Q: The target is a DUF2007 domain-containing protein from Bacteroidota: MQNKIVKLKSYDRVDEAKLDQQVLTEHDISSSIYDSTSAQVLPMLQDVGESVVVMVFEKDYEKALKVLSDYHQYDGGVS

The starting binder is a nanobody, numbered sequentially along its chain: QVQLQESGGGLVQAGGSLRLSCAASGYTSGIYLMGWYRQAPGKEREFVAAIILGVLTFYADSVKGRFTISRDNAKNTVYLQMNSLKPEDTAVYYCAASLDEDPDTFYWGQGTQVTVSS

Structure prediction before any mutation:
């Protein structure tokens, strides 16, 4: 389904989600941030205990996972 | 029948701004997606921006940071605020919508021309 959206990753803070969203954008992956701490609540988009989630189109899910995994691995590997 | 009526297109100089509007009517179930696509002469229609489930915004990379999509739920109207326009943004802009019951089937407006001169 071309227009189906899925949860990519959950976060404690919106700032963390925005940083990952910037990485996704640099790789041409569109994403949206849903923050249940705002006035608008959509329980179908979050599990219990999730404060902030990044959503992507399902067609981009596997690429998005790889992009973030590679980004965070490289951040941790230098000395 | 779902009907979409666009407005707000026109001619603007590079660096300028326009605000597009799209009003939806005639639907019988909830709207899954409302958004904007555009088509320049000789090119395929391309995604610009969308609101999904009334709250989740998505943007094409080429417009992120310059365009903002928003919605007025009371009127079932979406807006596209287009800032920092470039000649490359010249196209017919189409409003698109899909329904919860069939999210992959689009209904389209007639289109509104946006022309950005250098």
């Amino acid at each position: 389904m071309q227009n189906k959206i899925v949860k990519l990753k959950s976060y404690d803070r919106v700032d963390e989600a925005k940083l990952d969203q910037q990485v996704l954008t640099e790789h041409d992956i569109s994403s949206s941030i849903y923050d249940s701490t705002s006035a608008q609540v959509l329980p179908m988009l979050q599990d219990v205990g999730e404060s902030v989630v990044v959503m992507v189109f399902e067609k981009d899910y596997e690429k998005a996972l790889k992009v973030l995994s590679d980004y965070h691995q490289y951040d941790g590997g230098v000395s | 029948q779902v009907q979409l009526q666009e407005s707000g297109g026109g001619l603007v100089q590079a660096g300028g701004s326009l605000r597009l509007s799209c009003a939806a009517s005639g639907y019988t179930s909830g709207i899954y997606l409302m958004g904007w696509y555009r088509q320049a002469p000789g090119k395929e229609r391309e995604f610009v921006a969308a609101i999904i489930l009334g709250v989740l915004t998505f943007y094409a990379d080429s417009v992120k940071g310059r365009f903002t999509i928003s919605r007025d739920n009371a009127k079932n109207t979406v807006y596209l605020q287009m800032n920092s326009l470039k000649p490359e943004d010249t196209a017919v802009y189409y409003c698109a919508a899909s329904l919860d019951e069939d999210p992959d089937t689009f209904y389209w407006g007639q289109g509104t021309q946006v022309t950005v001169s250098s």

How does it sit?

A: Every structure and outcome here is a computed prediction, not a measurement. CDR2 runs along a target strand, with backbone hydrogen bonds from binder Thr57 and Tyr59 to target Ser32 and Ser30. Between them, binder Phe58 rests against target Ile5, Ser30 to Ser32 and Met55 to Phe57. CDR1 and CDR3 meet the target's N-terminus around Asn3.

Q: The first step changes the binder's leucine 53 to tryptophan. What happens?

A: Predicted binding is stronger, and this becomes the running best. The CDR2 leucine touches target Met44 and Leu45; tryptophan keeps both and also reaches Ile5 and Leu42. Its broad ring probably covers this hydrophobic patch better, although binder Leu56 loses touch with target Leu45.

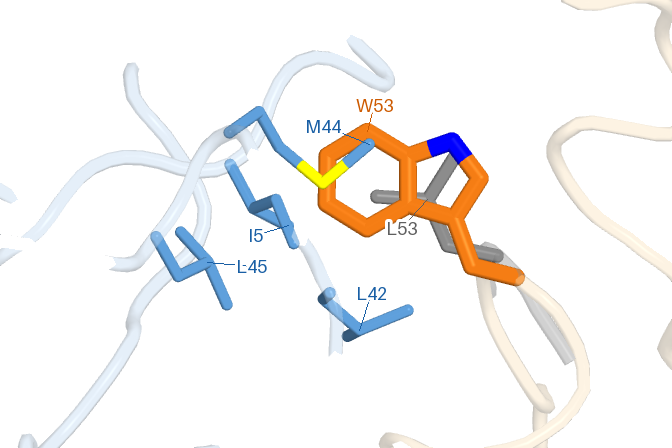
Leucine 53 to tryptophan, with the old side chain gray, the new one orange, and target Ile5, Leu42, Met44 and Leu45 blue. Throughout, dashed lines are the polar contacts of just the one model drawn; the discussion ignores those that don't recur across predictions.

Q: What about leucine 33 to valine, in CDR1?

A: It is a far poorer predicted binder than the running best. Leucine lies against target Asn3, and the shorter valine may not reach it, but the variant has no reliable pose to check.

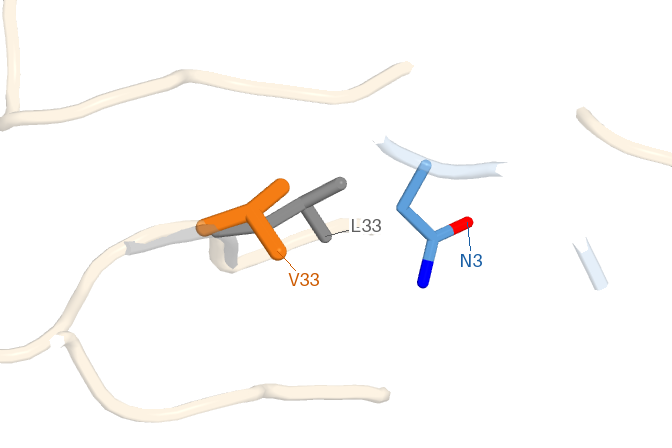
Leucine 33 to valine, overlaid on the earlier pose beside target Asn3.

Q: And leucine 56 to threonine with phenylalanine 58 to tyrosine?

A: The modelled interaction gets much weaker, and the binder's placement becomes uncertain. In the running best, Leu56 touches target Tyr34 and Leu42, while Phe58 lies across the target's strands. Both edits bring hydroxyls to largely nonpolar contacts, which may be costly, but their effects cannot be separated.

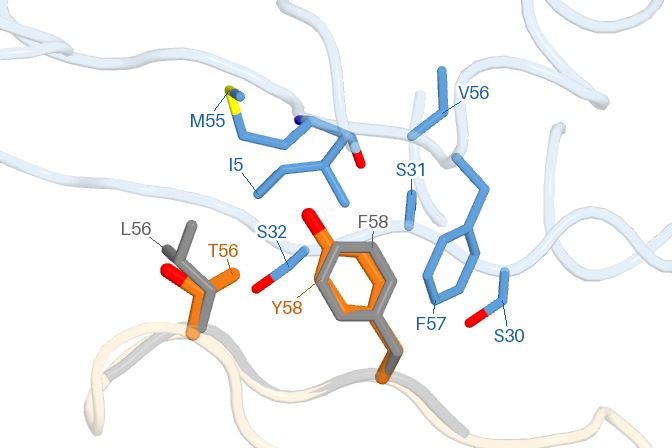
Leucine 56 to threonine and phenylalanine 58 to tyrosine, overlaid on the earlier pose near target Ile5, Ser32, Met55 and Phe57.

Q: How does tyrosine 32 to glutamine fare?

A: Predicted binding is far weaker. This CDR1 tyrosine leans on target Asn3 and hydrogen-bonds to the backbone of Asn3 and Ile5. Glutamine gives no dependable pose; though polar, it presumably lacks the ring's reach and rigidity.

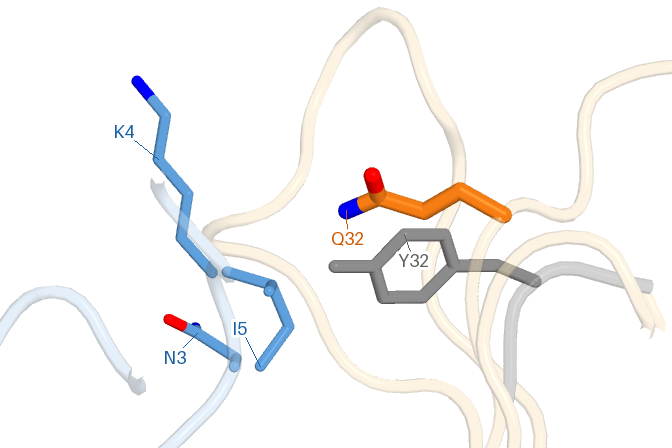
Tyrosine 32 to glutamine, beside target Asn3, Lys4 and Ile5.

Q: What of tyrosine 32 to histidine together with phenylalanine 106 to tyrosine?

A: The pair is predicted to diminish binding sharply. Both original rings, from CDR1 and CDR3, touch target Asn3, and the variant cannot be placed with confidence. Losing Tyr32's hydrogen bonds could be responsible, but neither edit is tested alone.

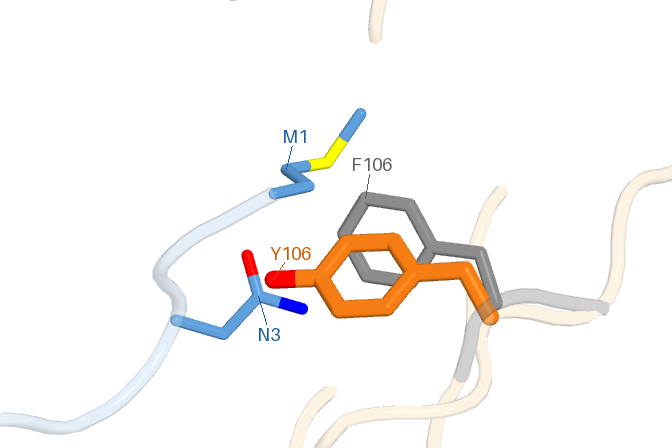
Phenylalanine 106 to tyrosine, overlaid on the earlier pose near target Met1 and Asn3.

Q: And threonine 57 to aspartate, in CDR2?

A: That makes a poorer predicted binder. Either residue forms the backbone hydrogen bond to target Ser32, so the contacts do not explain the decline.

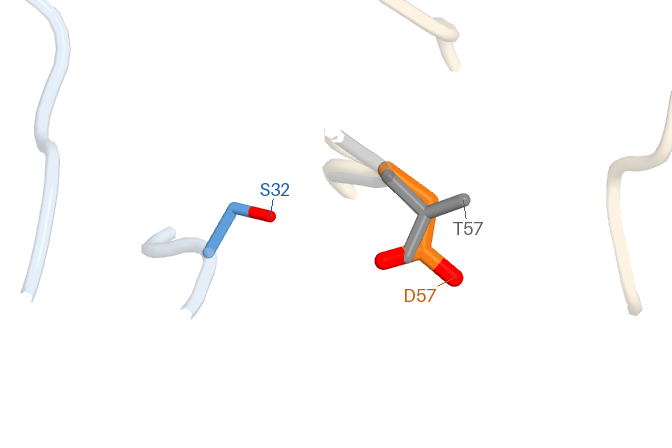
Threonine 57 to aspartate, beside target Ser32.

Q: What does aspartate 104 to glutamate do in CDR3?

A: Predicted binding is essentially unchanged, so the running best keeps aspartate. Asp104 touches target Met1 and hydrogen-bonds to the Asn3 backbone. The longer glutamate only grazes them, while binder Tyr37 gains a contact with Met1 that may compensate.

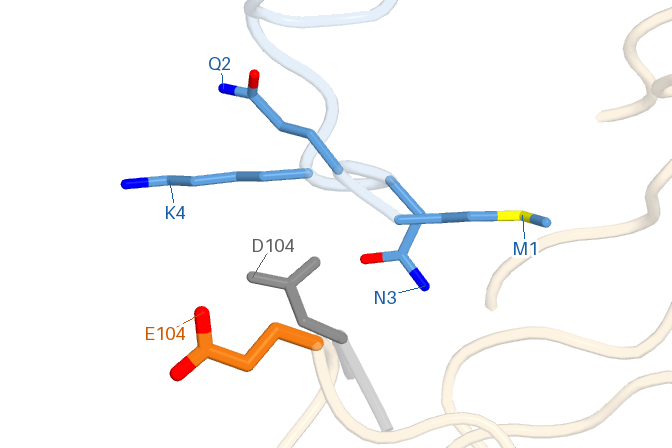
Aspartate 104 to glutamate, with target Met1, Gln2, Asn3 and Lys4.

Q: Suppose the step is leucine 56 to serine?

A: The modelled interaction becomes far weaker, with no trustworthy pose. A small polar serine probably cannot replace leucine's hydrophobic contact with target Tyr34 and Leu42.

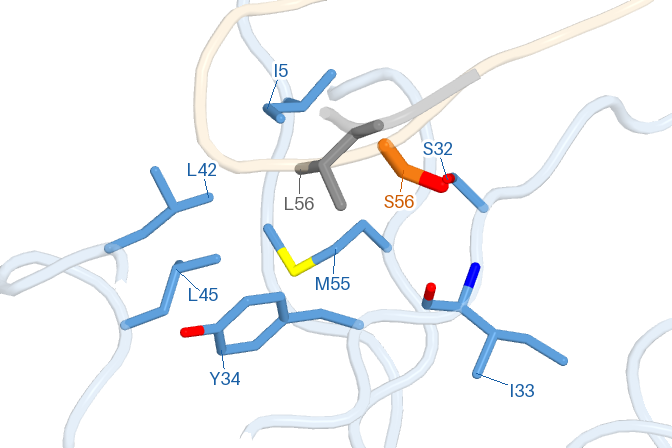
Leucine 56 to serine, overlaid on the earlier pose near target Ser32, Tyr34, Leu42 and Met55.

Q: And leucine 56 to phenylalanine?

A: This too is a much poorer predicted binder, and its placement is unresolved. Hydrophobicity alone seems insufficient beside target Tyr34 and Leu42. Taken with serine, the result suggests a space suited to leucine's size and branched shape.

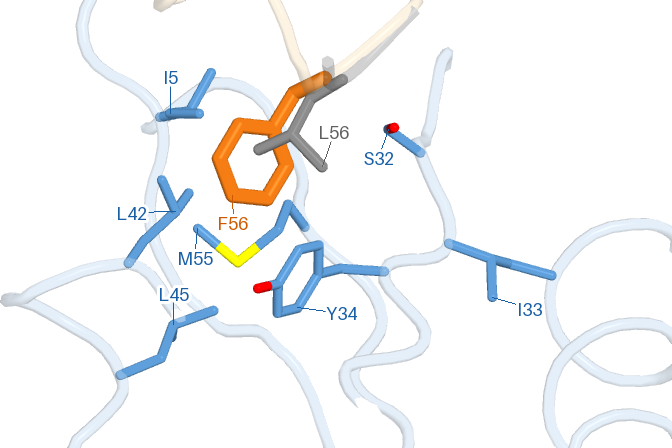
Leucine 56 to phenylalanine, near target Ser32, Tyr34, Leu42 and Met55.

Q: What follows from isoleucine 52 to phenylalanine with proline 103 to threonine?

A: Together they are predicted to boost binding, and both join Trp53 in the running best. In CDR2, Ile52 touches only target Ile5, whereas phenylalanine also reaches Asn3 and Phe57. In CDR3, position 103 trades a backbone hydrogen bond with target Asn3 for a hydrogen bond with Lys4, and binder Asp104 swaps its Asn3 bond for a salt bridge to that lysine. Binder Tyr37 and Leu56 pick up target Met1 and Met55, respectively. Wider packing and charge pairing may both help, so neither edit takes sole credit.

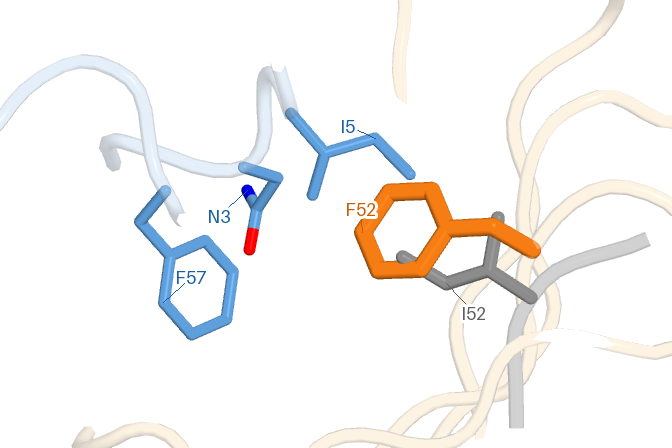
Isoleucine 52 to phenylalanine, with target Asn3, Ile5 and Phe57.

Q: How about tyrosine 32 to phenylalanine?

A: Binding is predicted to be much weaker, and no convincing pose emerges. The edit removes only the hydroxyl, which suggests that tyrosine's hydrogen bond to the target's Ile5 backbone matters.

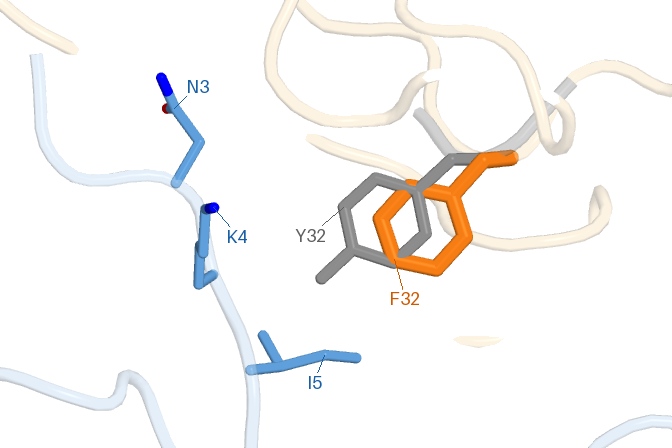
Tyrosine 32 to phenylalanine, overlaid on the earlier pose beside target Asn3, Lys4 and Ile5.

Q: And valine 55 to tyrosine, in CDR2?

A: The modelled interaction gets weaker. Valine touches target Gln40 and Leu42, while tyrosine keeps only Gln40. The compact side chain may simply nestle against Leu42 more easily.

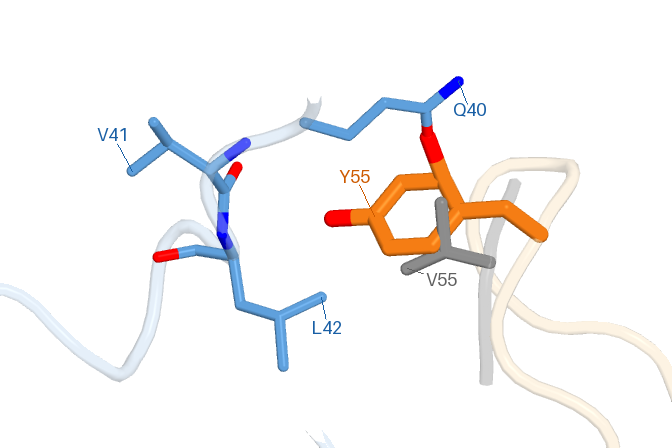
Valine 55 to tyrosine, with target Gln40, Val41 and Leu42.

Q: What happens with phenylalanine 52 to tryptophan plus phenylalanine 58 to leucine?

A: The result is a far poorer predicted binder. Trp52 keeps its predecessor's contacts and adds a hydrogen bond to the target's Asn3 backbone, but Leu58 loses target Ile5, Met55 and Val56. Binder Leu56 also exchanges target Ser32 for Ile5. Thinner packing at 58 is a plausible cause, though this step does not isolate it.

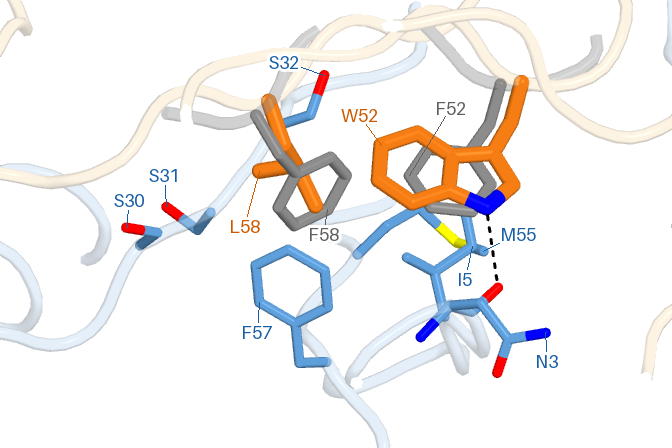
Phenylalanine 52 to tryptophan and phenylalanine 58 to leucine, near target Asn3, Ile5, Ser32, Met55 and Phe57.

Q: And phenylalanine 58 to histidine?

A: It is predicted to diminish binding greatly, leaving the pose uncertain. A smaller, more polar ring probably suits the surface around target Ile5, Met55 and Phe57 less well.

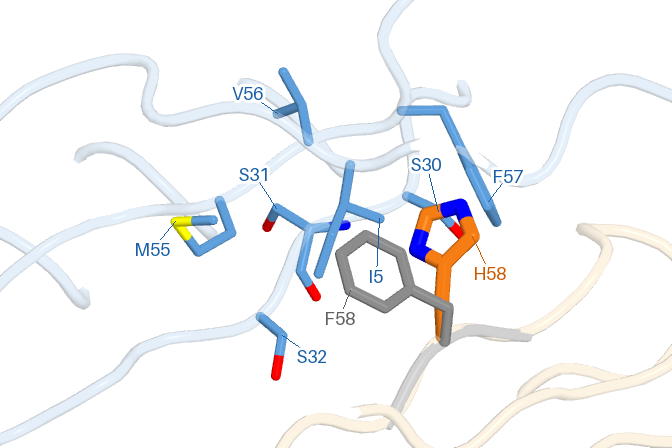
Phenylalanine 58 to histidine, overlaid on the earlier pose near target Ile5, Ser30 to Ser32 and Met55 to Phe57.

Q: What about phenylalanine 106 to leucine?

A: The modelled interaction gets stronger, and the edit enters the running best. Leucine touches target Asn3 just as phenylalanine does. The differences lie nearby: binder Tyr32 and Phe52 now rest against target Lys4, while Thr103 loses its hydrogen bond to it. The smaller side chain may let neighbouring loops settle closer.

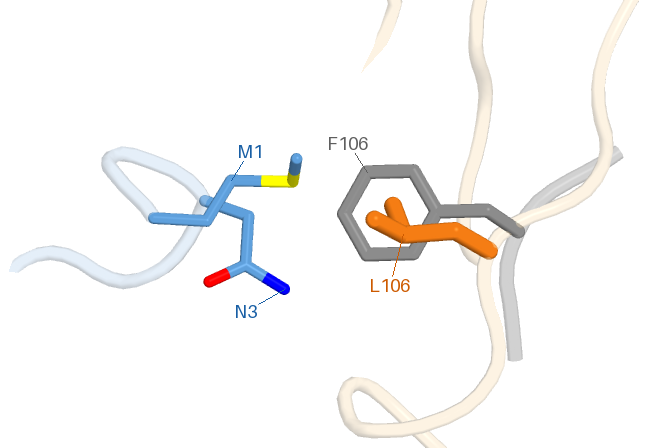
Phenylalanine 106 to leucine, with target Met1 and Asn3.

Q: And phenylalanine 58 to threonine?

A: Predicted binding is far weaker, with no reliable placement. Threonine is probably too short and polar to span the surface from target Ile5 to Phe57 as phenylalanine does.

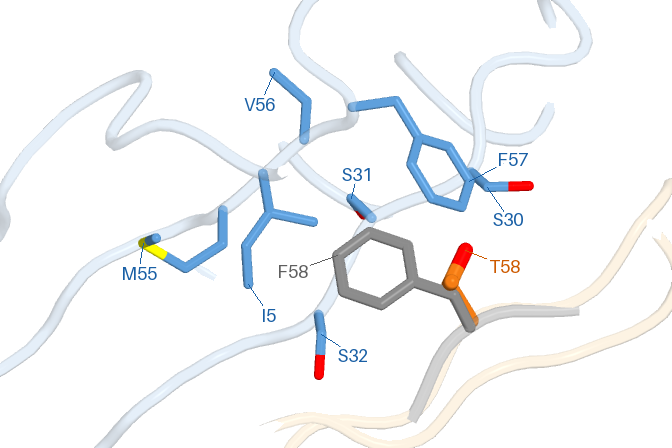
Phenylalanine 58 to threonine, overlaid on the earlier pose near target Ile5, Ser30 to Ser32 and Met55 to Phe57.

Q: Which design is best overall?

A: The one combining isoleucine 52 to phenylalanine, leucine 53 to tryptophan, proline 103 to threonine and phenylalanine 106 to leucine. It is a far better predicted binder than the start, with a confidently modelled interface: QVQLQESGGGLVQAGGSLRLSCAASGYTSGIYLMGWYRQAPGKEREFVAAIFWGVLTFYADSVKGRFTISRDNAKNTVYLQMNSLKPEDTAVYYCAASLDEDTDTLYWGQGTQVTVSS

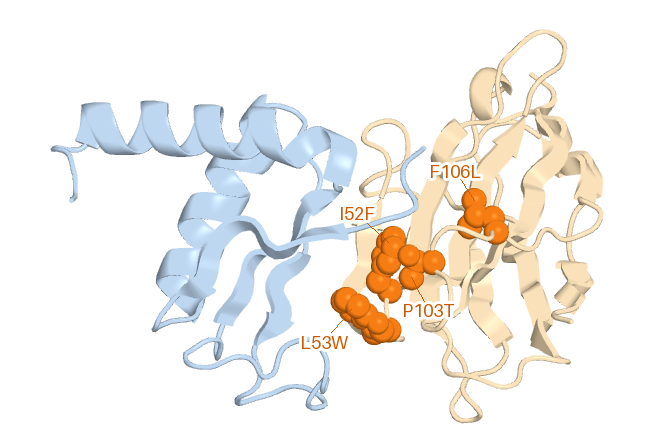
The final complex, with the target pale blue, the binder pale orange and side chains that differ from the start as orange spheres.

Q: What does this target want from a binder?

A: The predictions favor a CDR2 that bonds to the target strand through the backbone of Thr57 and Tyr59 and surrounds target Ile5 with aromatic rings: Phe52, Trp53 and Phe58. They prefer aliphatic side chains at binder Val55 and Leu56. Facing the target's N-terminus, they favor Tyr32 with its hydroxyl, leucines at 33 and 106 against target Asn3, and an acidic residue at 104 near target Lys4.

They argue against smaller or more polar residues at binder positions 56 and 58, aromatic rings at 55 and 56, aspartate at 57, valine at 33, and replacing Tyr32, even with phenylalanine.